# Side-chain choices in a minibinder against a DUF3237 protein

A surface built largely from β-strands poses a mixed chemical problem. Nonpolar side chains lie beside charged ones and exposed backbone groups, and a binder must cover the former without stranding the latter away from water. Here that surface belonged to a DUF3237 domain-containing protein from Alphaproteobacteria, and an 81-residue minibinder met it with two helices. All structures and effects on binding were computed with a model rather than measured.

Target sequence: MTDSFAAPEPGFAPAFRMTPLRAAPVNVGEIATGGRRSYVSVGGGTFEGEGLEGRLVGGGEMHLLRADGVTVVEASYYVAFSDGSFARCFGNGYRTSAPDFAGLRLALLFEAAEESSVAHLARLAFVAEQAEGGPVLNIERIV

Starting binder: GLEYEIGGFRVRVKRDNPDAYKLLRISYAIYKVLSEPFSPDKPRDRDYRRQAQLYAIKPLRKLARQQGLDFDEYFEVEELS

Co-folded model of the target and the binder:
Amino acid sequence: MTDSFAAPEPGFAPAFRMTPLRAAPVNVGEIATGGRRSYVSVGGGTFEGEGLEGRLVGGGEMHLLRADGVTVVEASYYVAFSDGSFARCFGNGYRTSAPDFAGLRLALLFEAAEESSVAHLARLAFVAEQAEGGPVLNIERIV
Amino acid sequence: GLEYEIGGFRVRVKRDNPDAYKLLRISYAIYKVLSEPFSPDKPRDRDYRRQAQLYAIKPLRKLARQQGLDFDEYFEVEELS
């Protein structure tokens, strides 16, 4: 396979920092298709970066704890930026307590109205990490 | 063109386009970050292929749509044995 672009290893640039205020889990329990289901709503917190300032106004995380100890996560976060625009920041990932990594990892995309000042975020892609015990989800843009 | 093996799939750009190359590279980056703690040596596990779909291929489809690229025109996804 010939690479017509110099397509080197992917790069990552700091983009956003999110400090989600998570509610106590709603524990559904063991489900018939396997795993332990819970839901964590996120109704507050901060969302800052790329010259933008915002707060979390809604959303949550769906957690499915697997028998092997890995929690599969689907997340949706709603952001109100200081200029009155809104975006949905959403994605999938996992949480683990493994010795070499403990915390949450997500891939994140945005949805925003085409007319909004943040519409450009919908064309970008991100990865994010929050260390176990840490308050900040560090979000990096894939470059 | 550019191609990657992603979780039991071969994903490639089948028509030269700088945006398509960028998007496939982004899709691969997502997969690498999110699949790294798992063992890719045994991709027979249904979860492994589902993770590739969820973490890489679905985001690629969404990003392509958001950038006005017809997915089937620029990308090919082939399931490996």
């Amino acid at each position: 396979m010939t690479d017509s672009f110099a397509a080197p290893e992917p790069g990552f640039a700091p983009a956003f920092r999110m400090t989600p205020l998570r509610a106590a889990p709603v524990n559904v329990g063991e489900i018939a298709t396997g795993g332990r289901r819970s839901y964590v709503s996120v109704g507050g917190g901060t969302f800052e970066g790329e010259g933008l300032e915002g707060r979390l106004v809604g959303g949550g995380e769906m957690h499915l704890l697997r028998a092997d100890g890995v929690t599969v996560v689907e997340a949706s976060y709603y952001v109100a930026f200081s200029d009155g625009s809104f975006a949905r920041c959403f994605g999938n990932g996992y949480r683990t307590s493994a010795p070499d990594f403990a915390g949450l990892r997500l891939a994140l995309l945005f949805e925003a109205a085409e007319e909004s000042s943040v519409a450009h975020l919908a064309r970008l892609a991100f990865v994010a990490e929050q260390a176990e015990g840490g308050p900040v989800l560090n979000i990096e843009r894939i470059v | 063109g550019l191609e990657y093996e992603i979780g039991g799939f071969r994903v490639r750009v089948k028509r030269d386009n700088p945006d398509a190359y960028k998007l496939l590279r982004i899709s691969y980056a997502i997969y690498k970050v999110l699949s790294e703690p798992f063992s890719p040596d045994k991709p027979r596990d249904r979860d492994y292929r589902r993770q590739a779909q969820l973490y890489a291929i679905k985001p690629l489809r969404k990003l392509a749509r958001q950038q006005g690229l017809d997915f089937d025109e620029y990308f090919e996804v082939e399931e490996l044995s």

Each round mutated the parent, meaning the best binder so far, and was judged against it.

## Round 1: glutamate 3 to isoleucine, isoleucine 30 to tyrosine

The binder's Glu3, in its first strand, had no steady partner, while Ile30, in its first helix, rested on target Ala107 and Ile142. The calculation disfavored the pair of mutations. Ile3 grazed target Asp3. Tyr30 kept the old contacts, reached target Val127 and hydrogen-bonded to the backbone of Leu108 and Phe126, but binder Gln67 lost its hydrogen bond. The larger ring may have disturbed the fit elsewhere.

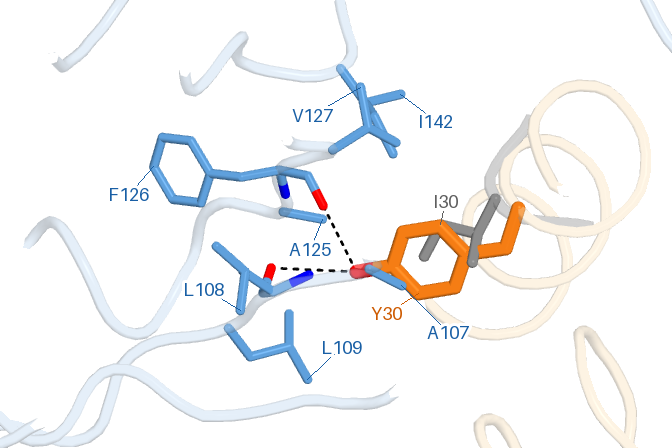
Isoleucine 30 (gray) to tyrosine (orange), with target residues including Ala107, Val127 and Ile142 in blue. Here and below, any dashes link polar atoms that lie close in one sampled model; the text follows the consensus of the predictions, so the two can differ.

## Round 2: leucine 34 to serine

Leu34, in the binder's first helix, lay against target Tyr94, Arg105, Leu106 and Ala107. Serine was disfavored. It met target Asn92 instead, the binder shifted, and its Phe38 left target Tyr94. A small hydroxyl side chain probably suited this patch less than a hydrocarbon one.

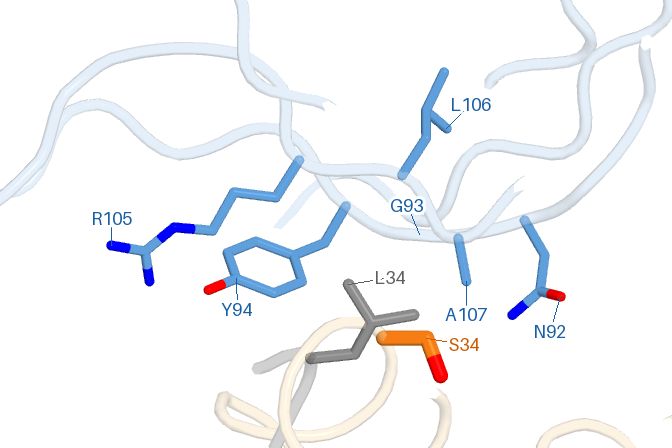
Leucine 34 to serine, near target Asn92, Tyr94 and Leu106.

## Round 3: glutamine 66 to methionine

From the binder's second helix, Gln66 touched target Ala122. Methionine was disfavored by the calculation. It kept that contact, although binder Tyr55 lost a hydrogen bond to the backbone of target Gly93. The local contacts did not explain the result.

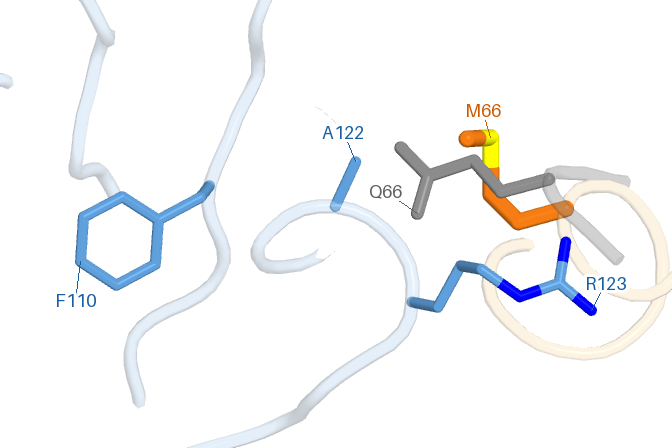
Glutamine 66 to methionine, beside target Ala122 and Arg123.

## Round 4: glycine 1 to leucine, glutamine 51 to phenylalanine

The binder's terminal Gly1 brushed target Thr2, and Gln51, in its second helix, brushed target Arg66. The double mutant was disfavored. Neither new side chain found a steady partner, and binder Phe38 and Tyr55 lost contact with target Tyr94 and Gly93, respectively. The added nonpolar bulk apparently had nothing to cover.

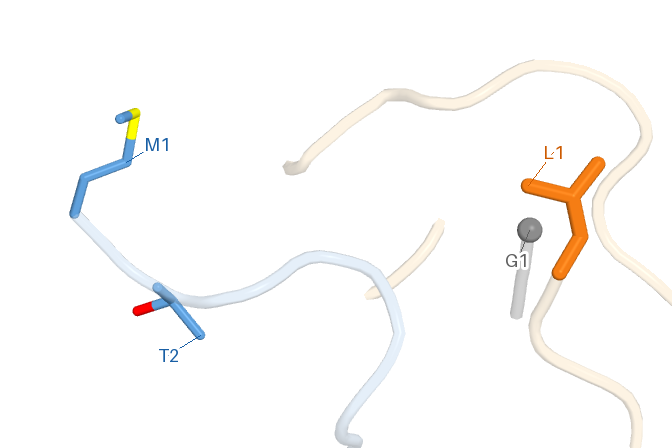
Glycine 1 to leucine, near target Met1 and Thr2.

## Round 5: leucine 34 to valine

Valine replaced the binder leucine that touched target Tyr94 and Arg105 through Ala107. The calculation was indifferent, and the parent stayed. Like serine, Val34 contacted target Asn92, while binder Pro37 and Phe38 gained target Val70 and Val72, respectively. The contrast with serine suggested that nonpolar character mattered more than leucine's particular contacts.

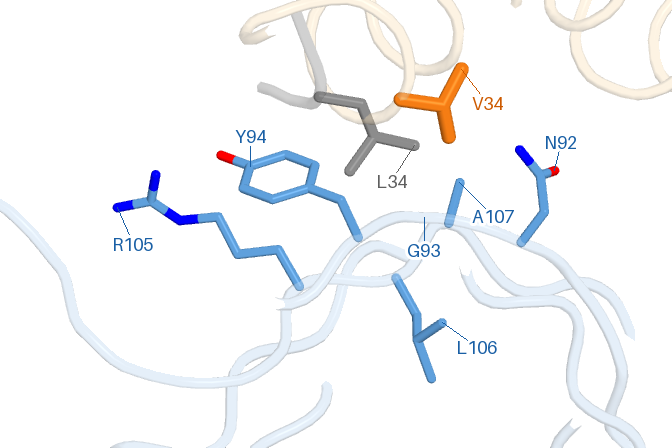
Leucine 34 to valine, among target Asn92, Tyr94 and Ala107.

## Round 6: arginine 12 to valine, aspartate 47 to glutamine

Neither Arg12, in the binder's second strand, nor Asp47, in its second helix, consistently reached the target. Removing both charges was disfavored. Val12 remained out of contact and Gln47 only skimmed target Arg66, so the interface offered no clear explanation.

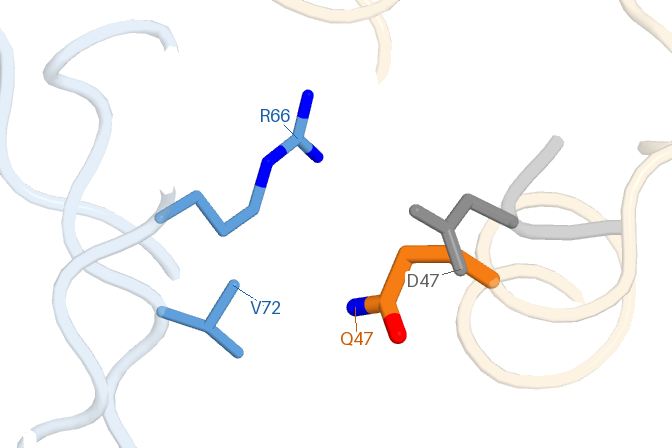
Aspartate 47 to glutamine, with target Arg66 and Val72.

## Round 7: isoleucine 30 to valine

This mutation trimmed one carbon from the binder side chain lying on target Ala107 and Ile142. The calculation strongly disfavored it. The binder could no longer be placed reliably, leaving no contacts to interpret. Taken with the tyrosine variant, this hinted at a narrow size preference.

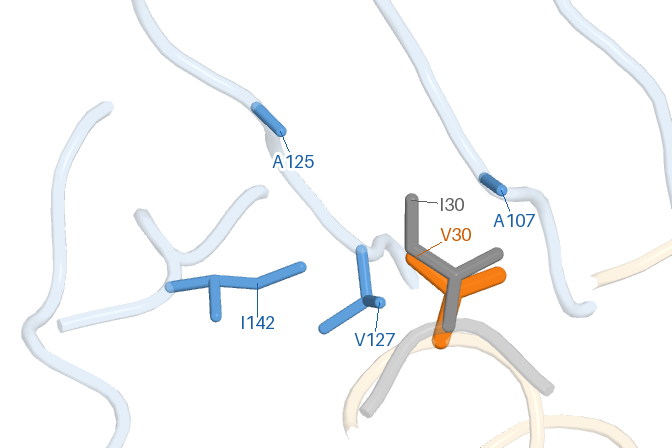
Isoleucine 30 to valine, with target Ala107, Ala125, Val127 and Ile142.

## Round 8: leucine 2 to tyrosine, arginine 25 to glutamate

Binder Leu2, near the chain's start, grazed target Ala7, and Arg25, in the binder's first helix, leaned on the same residue. The variant was neither favored nor disfavored and was set aside. Tyr2 brushed target Phe5, and Glu25 had no steady partner. Binder Tyr4 took up contact with Ala7, perhaps compensating.

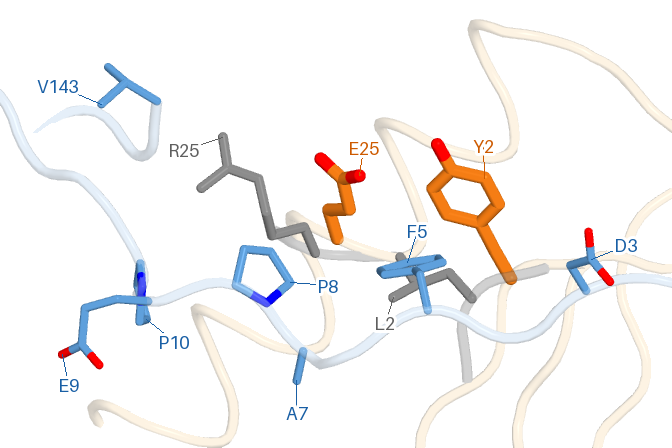
Leucine 2 to tyrosine and arginine 25 to glutamate, near target Phe5 and Ala7.

## Round 9: leucine 2 to isoleucine, arginine 25 to glutamine

The same two binder neighbors of target Ala7 received different replacements. The calculation showed no preference, leaving the parent in place. Ile2 made no lasting contact, Gln25 touched target Pro8, and binder Tyr4 again reached target Ala7. Position 25 did not appear to need a positive charge.

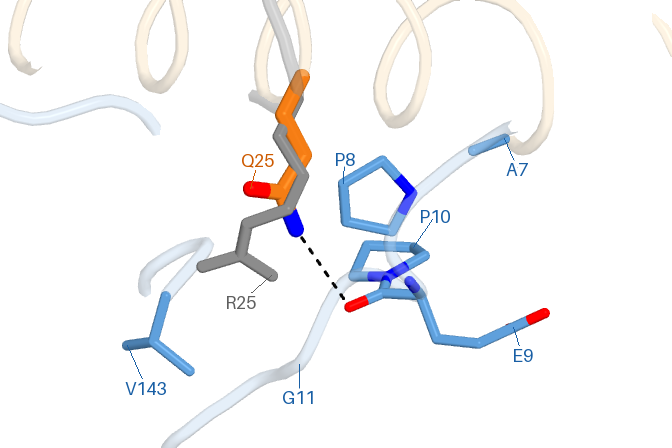
Arginine 25 to glutamine, beside target Ala7, Pro8 and Pro10.

## Round 10: phenylalanine 38 to arginine, leucine 63 to valine

Phe38, in the loop between the binder's helices, covered target Val70 and Tyr94, while binder Leu63, in the second helix, met target Leu109. These mutations were heavily disfavored, and no trustworthy complex emerged. A charge on a nonpolar patch, a shortened side chain, or both could have been responsible.

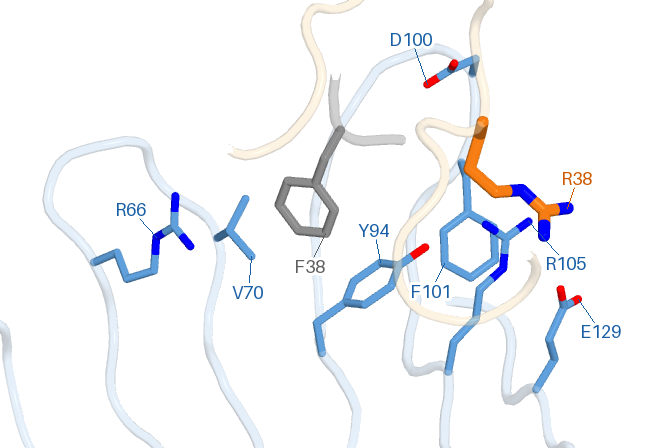
Phenylalanine 38 to arginine, laid onto the parent's pose near target Val70, Tyr94 and Arg105.

## Round 11: glutamine 67 to tyrosine

Gln67, in the binder's second helix, hydrogen-bonded to the backbone of target Arg123. Tyrosine was strongly favored by the calculation, and this variant became the parent. Tyr67 preserved the bond and also lay against the arginine. The binder shifted, its Leu34 backbone bonding to target Tyr94 and its Ile30 leaving target Ala107. The ring probably helped by adding a broad packing surface while retaining a hydrogen-bonding group.

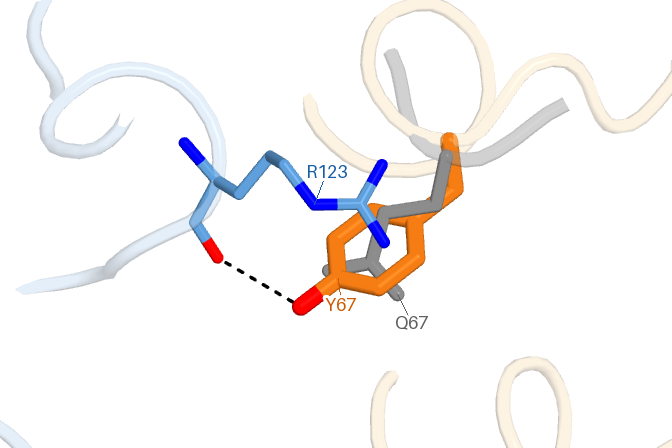
Glutamine 67 to tyrosine, beside target Arg123.

## Round 12: isoleucine 6 to glycine, leucine 34 to methionine

Ile6, in a binder loop, had no regular partner. Binder Leu34 touched target Leu106 and Ala107 and bonded through its backbone to target Tyr94. The calculation favored the combination, and both mutations were carried forward. Met34 added packing against target Tyr94 and Arg105, and Gly6 grazed target Asp3. In a shifted pose, binder Leu2 and Tyr4 met target Phe5, while binder Glu5 and target Ser4 formed a backbone hydrogen bond. Either glycine's flexibility or methionine's reach might have contributed.

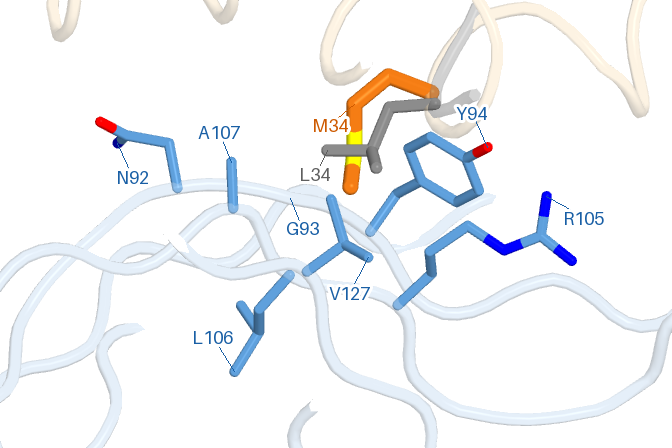
Leucine 34 to methionine, among target Tyr94, Arg105, Leu106 and Ala107.

## Round 13: tyrosine 55 to serine, tyrosine 67 to phenylalanine

In the binder's second helix, Tyr55 covered target Asn92 and Gly93, and Tyr67 held target Arg123. Changing both was disfavored. Ser55 scarcely reached the old partners, and Phe67 kept its packing but lacked the hydroxyl for the hydrogen bond. Binder Tyr48 also lost target Arg66 and Asp68. Either mutation could have carried the cost.

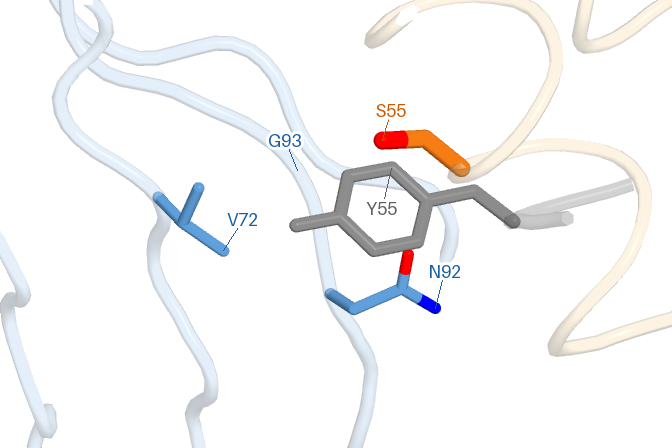
Tyrosine 55 to serine, near target Val72, Asn92 and Gly93.

## Round 14: methionine 34 to serine, proline 37 to glycine

Binder Met34 spanned target Tyr94 and Arg105 through Ala107, and the binder's loop residue Pro37 also touched Tyr94. The calculation disfavored this variant by a wide margin. Ser34 only brushed target Tyr94 and Ala107, and Gly37 made no stable contact. Lost nonpolar packing was a likely cause, as in round 2, possibly compounded by a looser loop.

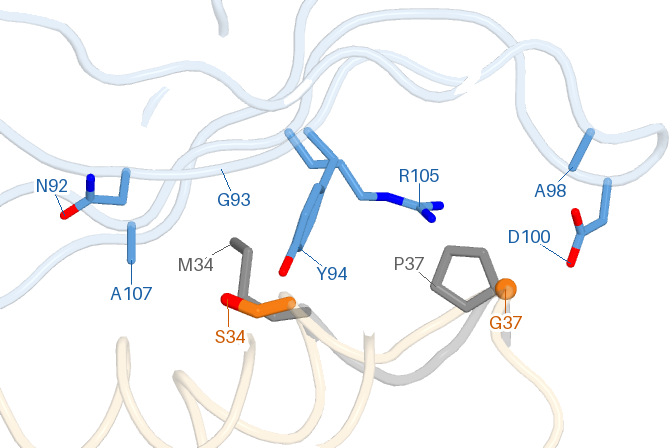
Methionine 34 to serine and proline 37 to glycine, near target Tyr94, Arg105 and Ala107.

## Round 15: methionine 34 to leucine, glutamate 36 to alanine

Binder Met34 lay on that same patch, and Glu36, further along the first helix, formed a salt bridge with target Arg105. The pair was favored and gave the next parent. Leu34 contacted target Gly93, Tyr94, Arg105 and Leu106, whereas Ala36 hardly reached Arg105. Binder Ile26 gained target Ala125, and binder Lys32 moved its salt bridge from target Glu9 to Asp3. Repacking may have outweighed the lost bridge, though neither mutation was tested alone.

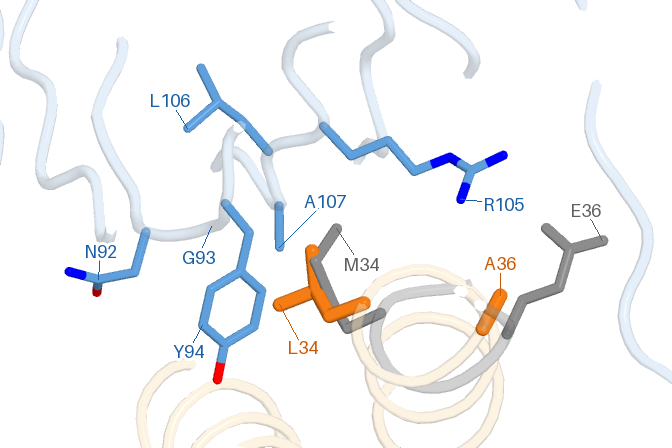
Methionine 34 to leucine and glutamate 36 to alanine, near target Gly93, Tyr94 and Arg105.

## Round 16: proline 37 to isoleucine

Binder Pro37 now rested on target Thr96. Isoleucine came out level in the calculation and was not kept. It touched target Thr96 and Ala98, but binder Leu34 lost target Gly93 and Arg105, so the changes may have cancelled.

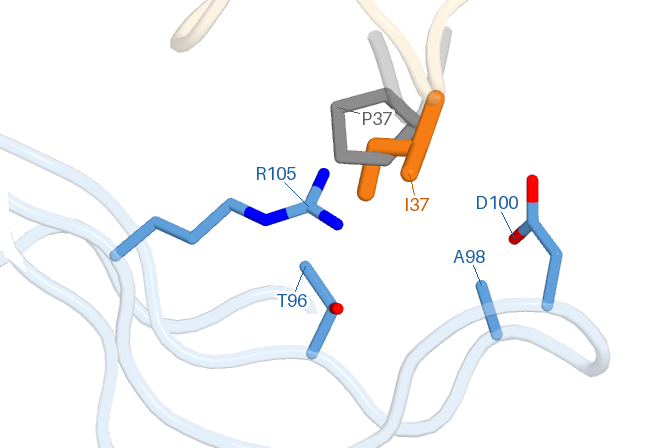
Proline 37 to isoleucine, beside target Thr96 and Ala98.

## Round 17: lysine 32 to arginine

Lys32, in the binder's first helix, paired with target Asp3. The calculation favored neither residue, so lysine stayed. Arg32 paired with target Glu9 instead, apparently trading one salt bridge for a comparable one.

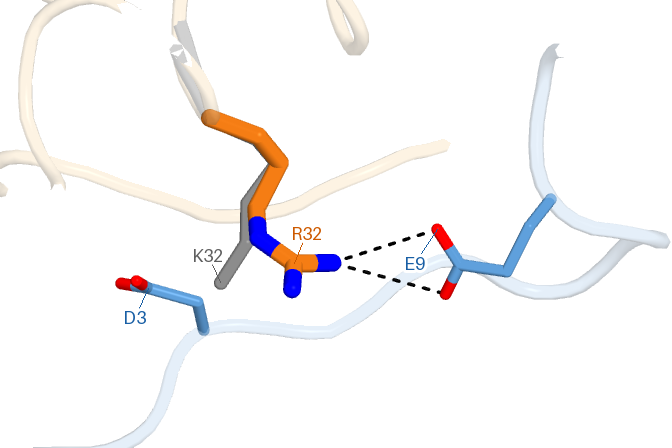
Lysine 32 to arginine, with target Asp3 and Glu9.

## The best design and what the target wants

The round 15 variant ranked highest and was strongly favored over the start in predicted binding. It carried isoleucine 6 to glycine, glutamate 36 to alanine and glutamine 67 to tyrosine, with leucine restored at position 34.

Final binder: GLEYEGGGFRVRVKRDNPDAYKLLRISYAIYKVLSAPFSPDKPRDRDYRRQAQLYAIKPLRKLARQYGLDFDEYFEVEELS

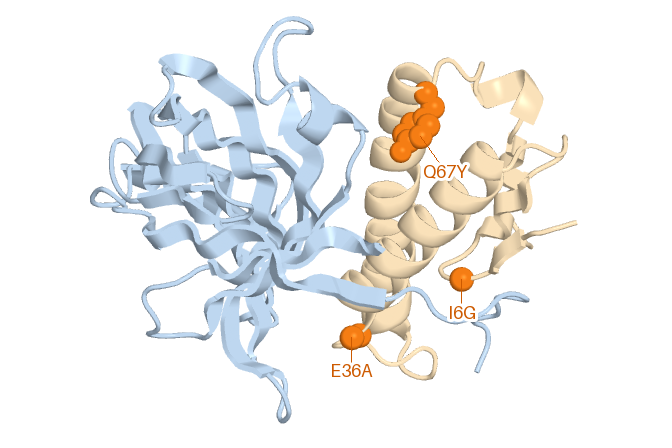
The final complex, with the target pale blue, the binder pale orange and side chains that differ from the start as orange spheres.

The predictions favored a nonpolar face on the binder's first helix. Its Ile26, Ala29, Ile30 and Val33 covered target Pro10, Phe12, Ala107, Ala125, Val127 and Ile142. Isoleucine fared best at binder position 30, whereas position 34 accepted leucine, valine or methionine. Aromatic binder residues Phe38, Tyr48 and Tyr55 gathered around target Tyr94. Along the second helix, binder Leu63 covered target Leu109, and binder Tyr67, the clearest single gain, offered target Arg123 both a ring and a hydrogen bond. Binder positions 2 and 25 were permissive, and position 32 took lysine or arginine.

The predictions argued against shortening binder Ile30, placing serine at 34 or putting methionine at 66. From paired mutations only, they also cautioned against tyrosine at 30, arginine at 38 with valine at 63, and serine at 55 with phenylalanine at 67. Simply adding nonpolar bulk, without a target surface to receive it, brought no predicted benefit.